Redesigning a minibinder for an Arachnia propionica oxidoreductase

The target is a Gfo/Idh/MocA family oxidoreductase from Arachnia propionica, possibly a single domain of it.

Target sequence: MTIGIAVIGAGMAGKAHAAAYRVAPTLYESTLPDLRYVSTGDMNAEVGREAARRYGYERSDTDWRAIADDPDIQVVSVVIANSLHLEVVRGLIEAGKHVLCEKPLSDTLASARKMADLAREAFSVVRIGLTYRRQLPPGHALAGPPVPQR

Starting binder: MSLEELMEKAVKLAEENGVDFSVFLIASIIPYALAMIVDPDGEDAKRSEKILRKELKKFIKELEELENN

Predicted structure:
Amino acid sequence: MTIGIAVIGAGMAGKAHAAAYRVAPTLYESTLPDLRYVSTGDMNAEVGREAARRYGYERSDTDWRAIADDPDIQVVSVVIANSLHLEVVRGLIEAGKHVLCEKPLSDTLASARKMADLAREAFSVVRIGLTYRRQLPPGHALAGPPVPQR
Amino acid sequence: MSLEELMEKAVKLAEENGVDFSVFLIASIIPYALAMIVDPDGEDAKRSEKILRKELKKFIKELEELENN
């Protein structure tokens, strides 16, 4: 079993997510499945391609629907700062993706409720969907050691 | 305080102070998310949750100290 990863938005916060997916398997001894680093998406094709090269992702996409429709992608970070945020997040959840989102779903309790309903029907989406009810800001570098193994 | 409450507080404080989550905090969130997808009752999920809670509390404390200065 392999978990396919995509990141949508290759600005500073998106790069932090792309890097963090590479770091995550090294943080402690675990039995998690291998990760497959599929796409770093951005509307600017050059930005997406550079992130893909820098962080070792297989491709870049300029259309988020290519990521939503890819059955080899299960987990998507959405780190975009514009009004497309809600449309992208909703479409990915409806396509069965687990989505991490740093920007609030600003327009509705209905969107949060729909994510909770989807999460009840799809066990793995519940964990990410509950995280999505929270507003996750863009990442920031704070001093701190790697997480120790227990 | 629940993990949900810690996350909500961290997000709110970061937004209020104009700071982003660090790569290390994101690197704590991502293993937790992955572990919960695979087996929410497993050891990886328990371990990653403990680590994430610690990092969230540290982040919150640092921001609260910043606001008080």

All structures and binding changes described here come from computer predictions for each variant, not from measurements.

The first design replaces E with L at position 62, in the binder's third helix, where the glutamate has no lasting contact with the target. This is predicted to impair binding severely, and the model cannot place the binder with confidence. The contacts offer no explanation. The starting binder remains the parent sequence, the best so far, on which each design is built and against which it is judged.

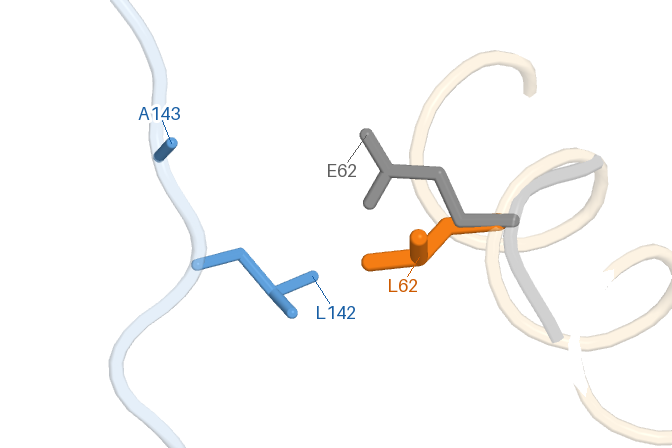
E to L at binder position 62 near target L142 and A143, with the old side chain in gray, the new one in orange and target residues in blue. Only one of the repeated predictions is pictured each time, with dashes for its possible hydrogen bonds; a bond that most other predictions lack is treated as absent in the text.

The next design pairs E to D at position 4, in the first helix, with S to G at position 48, in the third. E4 has no regular target partner, and S48 grazes the target's Y28. Predicted affinity is much lower, with no reliable binding arrangement. Aspartate and glycine both tend to weaken helices, which may matter, but their effects cannot be separated here.

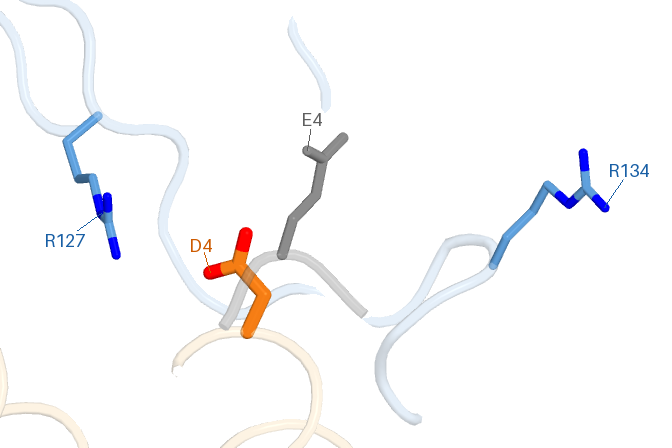
E to D at position 4, with target R127 and R134.

Another pair is E to P at position 15, in the first helix, and K to L at position 58, in the third. Neither original residue holds on to the target. Predicted binding is essentially unchanged, so the parent sequence stays. The new side chains make no lasting contacts either. The binder does shift, bringing its M7 against target L130 and its I26 against target A16 while its S22 hydrogen bonds to target E102, but these additions bring no net benefit.

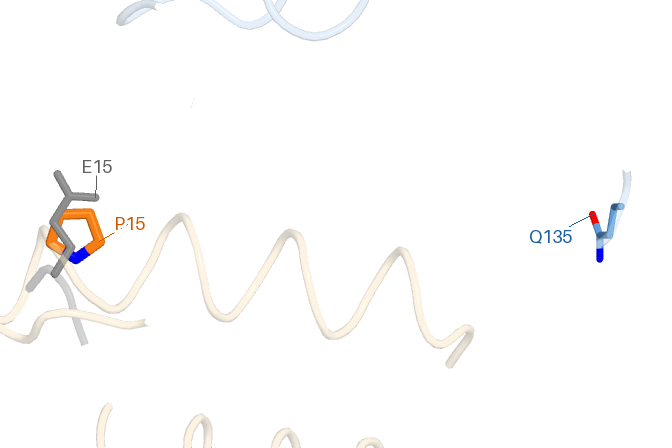
E to P at position 15, with target Q135.

S to A at position 22 removes a hydroxyl from the loop before the second helix, where the serine has no consistent target contact. The result is a far poorer predicted binder whose placement is uncertain. Serines just ahead of a helix often cap it with a hydrogen bond, so the loss may be one of internal support.

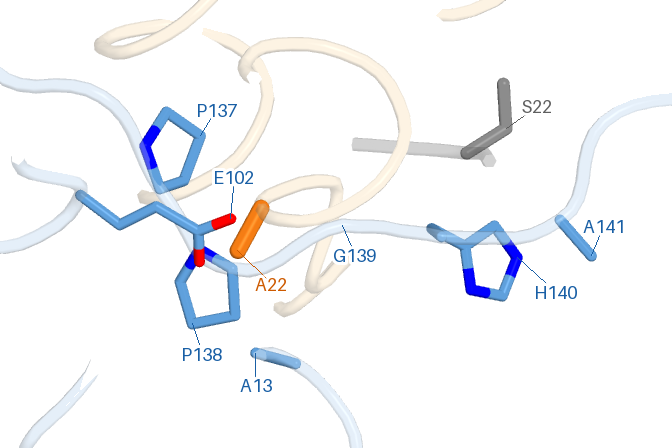
S to A at position 22, with target residues including A13, E102 and H140.

Near the beginning of the first helix comes L to E at position 3. The leucine does not engage the target in any sustained way. The predicted effect is strongly negative, and no dependable pose emerges. Perhaps the leucine helps hold the binder's helices together, a job that suits a charged side chain poorly.

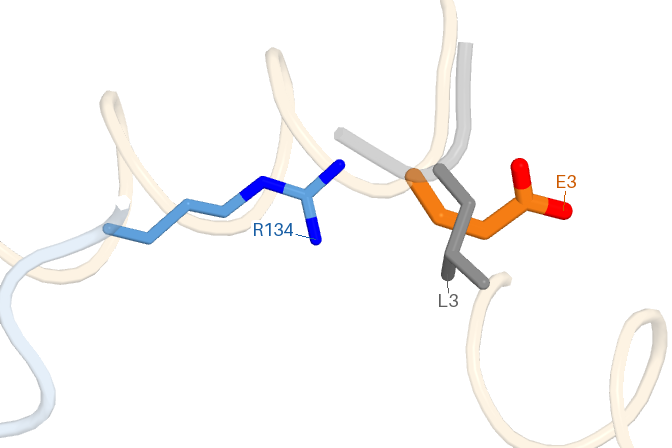
L to E at position 3, with target R134.

I to L at position 51 alters a third-helix residue that rests against the target's Y28. Predicted affinity is lower, and the model is unsure where the binder sits. The two side chains are equally large and similarly hydrophobic, so the fit against the aromatic ring may depend on where the side chain branches.

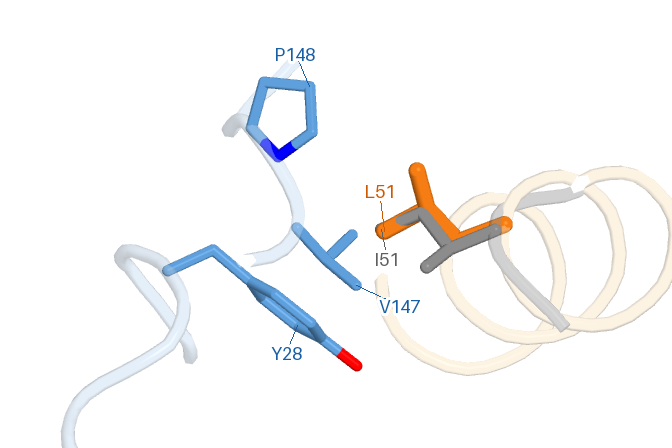
I to L at position 51, with target Y28, V147 and P148.

Position 4 is then changed alone, from E to I, again removing a glutamate with no regular target partner. This is predicted to impair binding and leaves the pose unresolved. Both designs that remove E4 lose ground, though the contacts do not reveal why.

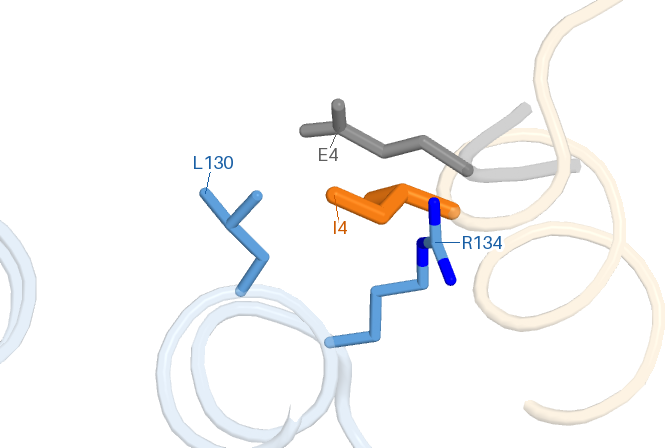
E to I at position 4, with target L130 and R134.

The following design combines L to Q at position 3 with F to D at position 59, in the first and third helices. Neither old residue keeps contact with the target. It is a poorer predicted binder, without a trustworthy pose. Swapping two hydrophobic side chains for polar ones could loosen the binder's fold, in keeping with the earlier result at position 3, although either replacement might be responsible.

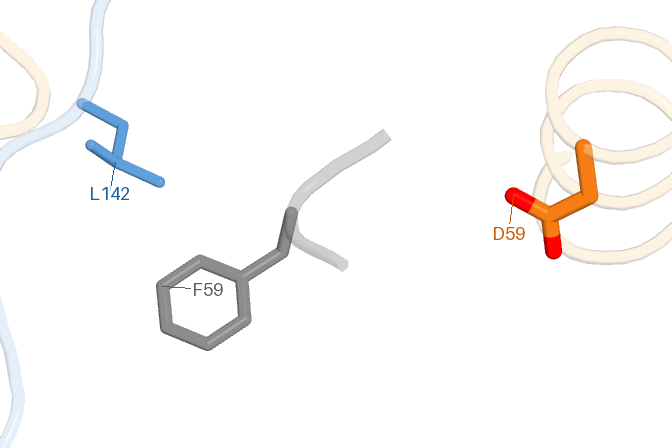
F to D at position 59, with target L142.

D to M at position 20 lies in the loop between the first two helices, where the aspartate just brushes the target's M12. The replacement is predicted to improve binding, and this design becomes the parent sequence. The methionine nestles against M12, and the binder shifts so that its V23 gains target A19 and A20 and its I26 gains target A16. Removing a charge beside this nonpolar patch, or reshaping the loop, probably lets the second helix settle more closely.

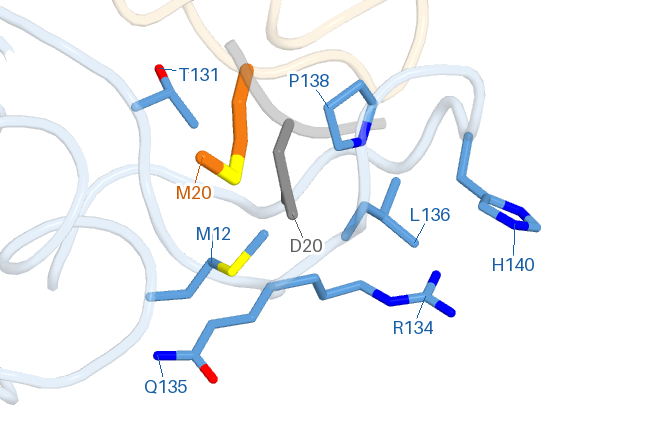
D to M at position 20, with target residues including M12, T131 and R134.

With M20 in place, the next replacement is V to E at position 11, a first-helix residue in faint contact with the target's G129. The predicted effect is negative. The glutamate forms a salt bridge with target R127, but the binder moves and its A35 loses contact with target L32. The new charge pair apparently does not make up for the disturbance elsewhere.

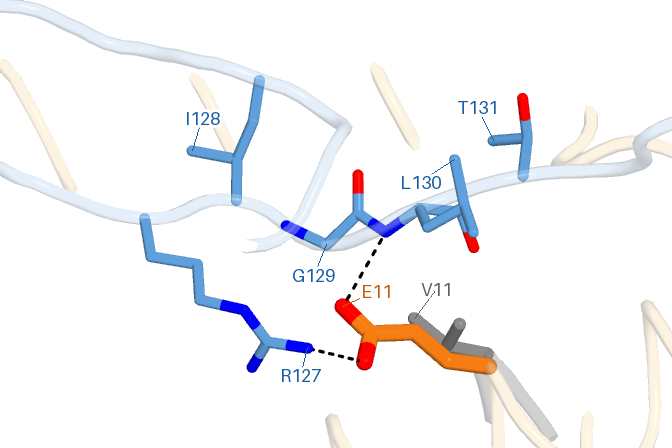
V to E at position 11, with target R127, G129 and L130.

I to W at position 30 is in the middle of the second helix, where the isoleucine lies against the target's A20, Y21 and A24. Predicted affinity falls steeply, and the binder has no convincing placement. Tryptophan is hydrophobic too, but its double ring is probably too bulky for a spot where two helices meet so closely.

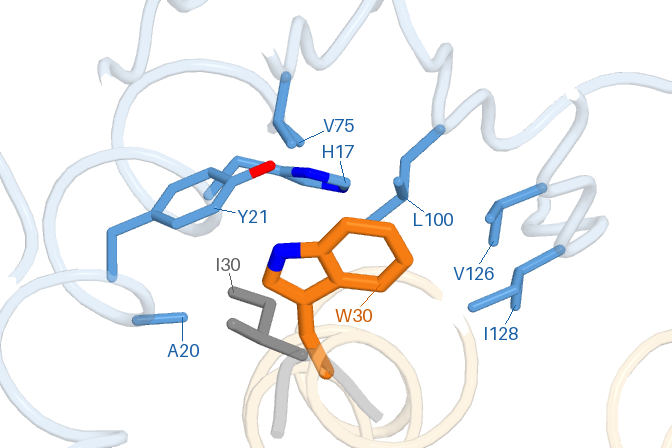
I to W at position 30, with target residues including H17, A20 and Y21.

E to R at position 15 reverses the charge of a first-helix residue that, in this parent sequence, skims the target's K103, G144 and P145. This is a much poorer predicted binder, and its pose is unreliable. Proline was tolerated here in an earlier pair, so glutamate itself may be dispensable. The trouble could instead be a long, positive side chain near K103.

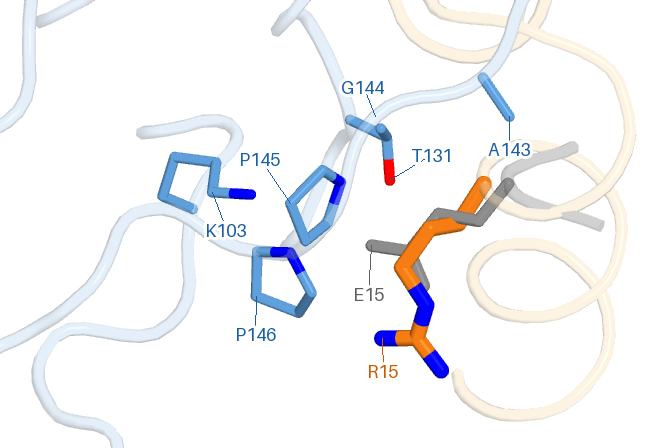
E to R at position 15, with target residues including K103, G144 and P145.

In the third helix, S to R at position 48 changes a residue that now sits against the target's Y28. It is predicted to impair binding substantially. The arginine still reaches Y28, but the binder shifts. Its E15 gains target P104, while its V23 loses target A19 and its A27 loses target A20 and V23. The long side chain may be levering the second helix out of position.

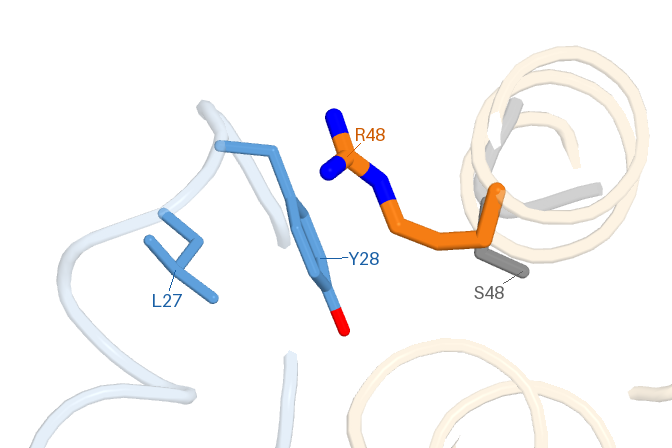
S to R at position 48, with target L27 and Y28.

P to Q at position 31 replaces a second-helix proline that leans on the target's A24 and Y28. Predicted affinity is much higher, and Q31 joins M20 in the parent sequence. The glutamine keeps both contacts and adds hydrogen bonds to target Y28 and S30. As the binder adjusts, its D44 also contacts and hydrogen bonds to Y28, though its L34 loses target I3. Glutamine likely suits this spot because its stem can cover the target's helix while its amide reaches the polar loop beyond. Removing a mid-helix proline may also steady the binder's backbone.

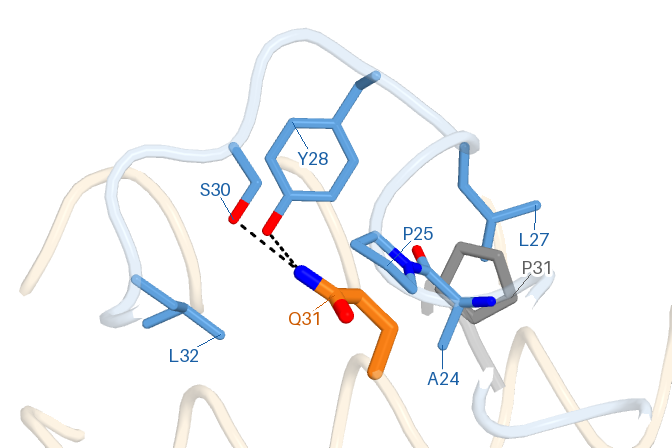
P to Q at position 31, with target residues including A24, Y28 and S30.

One helical turn earlier is A to D at position 27. The alanine is tucked against the target's A20, V23 and A24. The predicted effect is large and negative. The aspartate makes only glancing contact with target A20, V23 and L27. Binder I30 and L34 pick up target H17 and Y21, respectively, but binder V23 loses target A19 and A20, and binder F24 loses target V23. A larger, charged group seems a poor match for this tight nonpolar site.

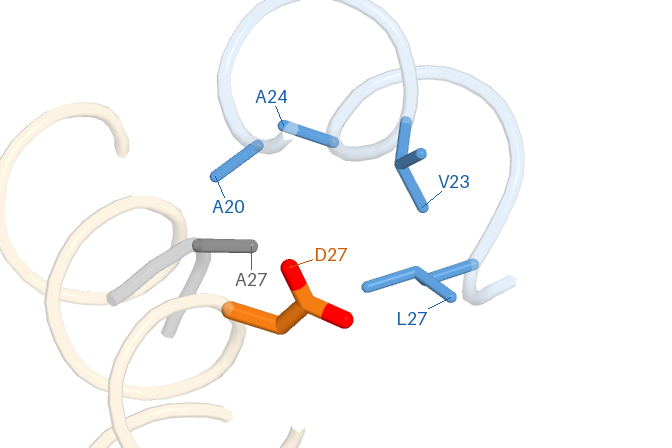
A to D at position 27, with target A20, V23, A24 and L27.

D to Y at position 44 changes a third-helix residue that hydrogen bonds to the target's Y28, S30 and T31 and also touches L32. The design is a far poorer predicted binder. Tyrosine lies against Y28, S30 and L32, but of the hydrogen bonds only one to S30 remains. In the shifted pose, binder Q31 trades its bond to S30 for one to the backbone of target A24, and binder A35 loses target L32. A compact carboxylate can accept several hydrogen bonds at once, which the aromatic ring probably cannot compensate for.

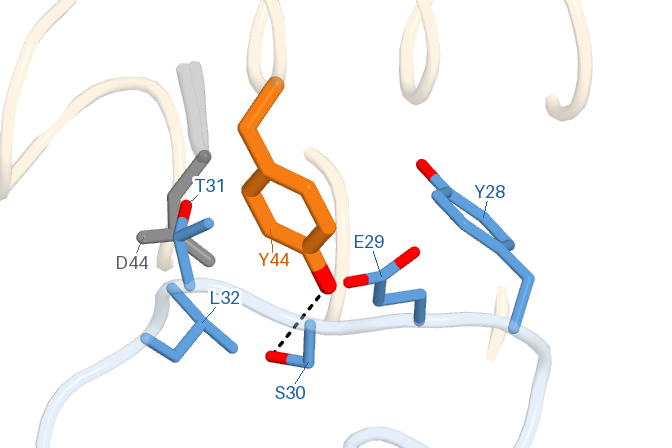
D to Y at position 44, with target Y28, E29, S30, T31 and L32.

Next come V to S at position 11, in the first helix, and M to P at position 20, in the following loop. In the current pose, V11 has no persistent target contact and M20 only grazes target A13. Predicted affinity is higher, and both replacements enter the parent sequence. The binder shifts, with S11 lightly touching target L130 and P20 making no lasting contact, so direct contacts hardly explain the gain. Proline may stiffen the loop in a useful shape, but neither replacement can be credited alone.

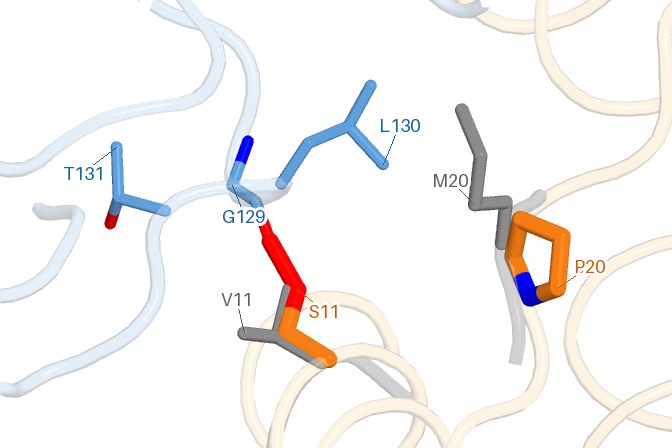
V to S at position 11 and M to P at position 20, with target G129, L130 and T131.

A to F at position 14 puts an aromatic ring in the first helix, where the alanine has no regular contact with the target. This is predicted to impair binding. The binder moves, and the phenylalanine only just reaches target E102. It may be adding awkward bulk without finding a hydrophobic partner.

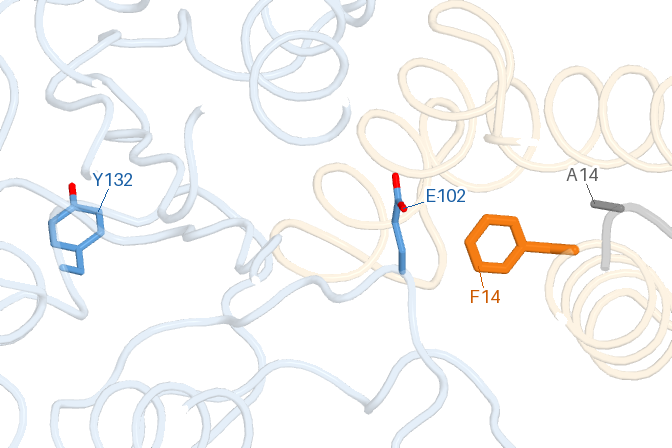
A to F at position 14, with target E102 and Y132.

A to M at position 27 puts a long, uncharged side chain in place of the alanine that meets the target's A20, V23 and A24. Predicted affinity is far lower. Methionine contacts target A20, V23 and L27, but binder V23 comes away from target A16, A19 and A20. New first-helix contacts with target E102 and P104 do not offset this. Since aspartate also fares badly here, size is the likely common problem.

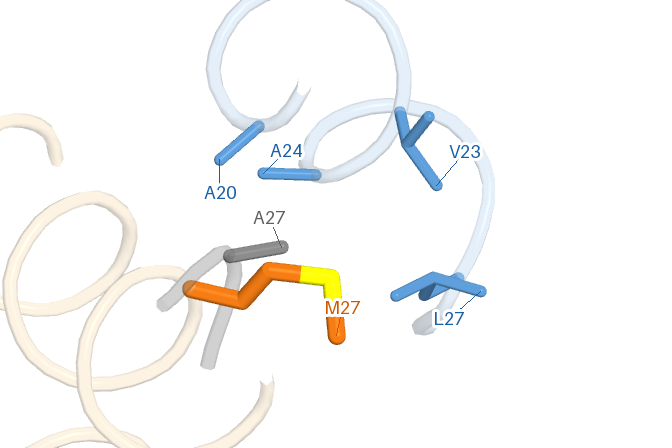
A to M at position 27, with target A20, V23, A24 and L27.

The best design overall carries V to S at position 11, D to P at position 20 and P to Q at position 31. It is a far better predicted binder than the starting sequence, and its interface is modelled with confidence.

Final binder: MSLEELMEKASKLAEENGVPFSVFLIASIIQYALAMIVDPDGEDAKRSEKILRKELKKFIKELEELENN

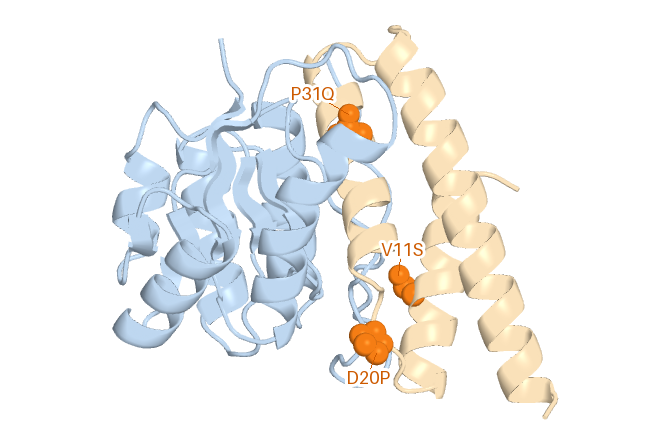
The final complex, with the target in pale blue, the binder in pale orange and the side chains that differ from the start as orange spheres.

For this target, the predictions favor a closely fitting, largely nonpolar second helix. Binder V23, I26, A27 and I30 cover the target's helical face from A16 to A24, with alanine preferred at position 27 and isoleucine over tryptophan at position 30. Binder A33, L34, A35, I37 and V38 extend the contact across target L32, P33, L35, V75, H98 and L100. Binder F21 and F24 meet target L130 and L27, respectively, and binder D39 forms a salt bridge with target R150. These outer positions were not varied, so their preferences are untested.

Around the target's loop from Y28 to T31, the predictions favor hydrogen bonds from glutamine at binder position 31 and aspartate at position 44. Binder R47 adds a bond to the backbone of target E29 and, along with a small serine at 48 and an isoleucine at 51, surrounds target Y28. In the binder's first loop, they favor keeping S22 and using an uncharged residue at 20, with proline doing best when paired with serine at 11.

The predictions argue against extra bulk at binder positions 14, 27, 30, 44 and 48, glutamate at 11, arginine at 15, and any new contact that pulls the second helix off the target. They also favor keeping binder L3, E4 and E62, which matter to the modelled binding despite having no lasting contact with the target.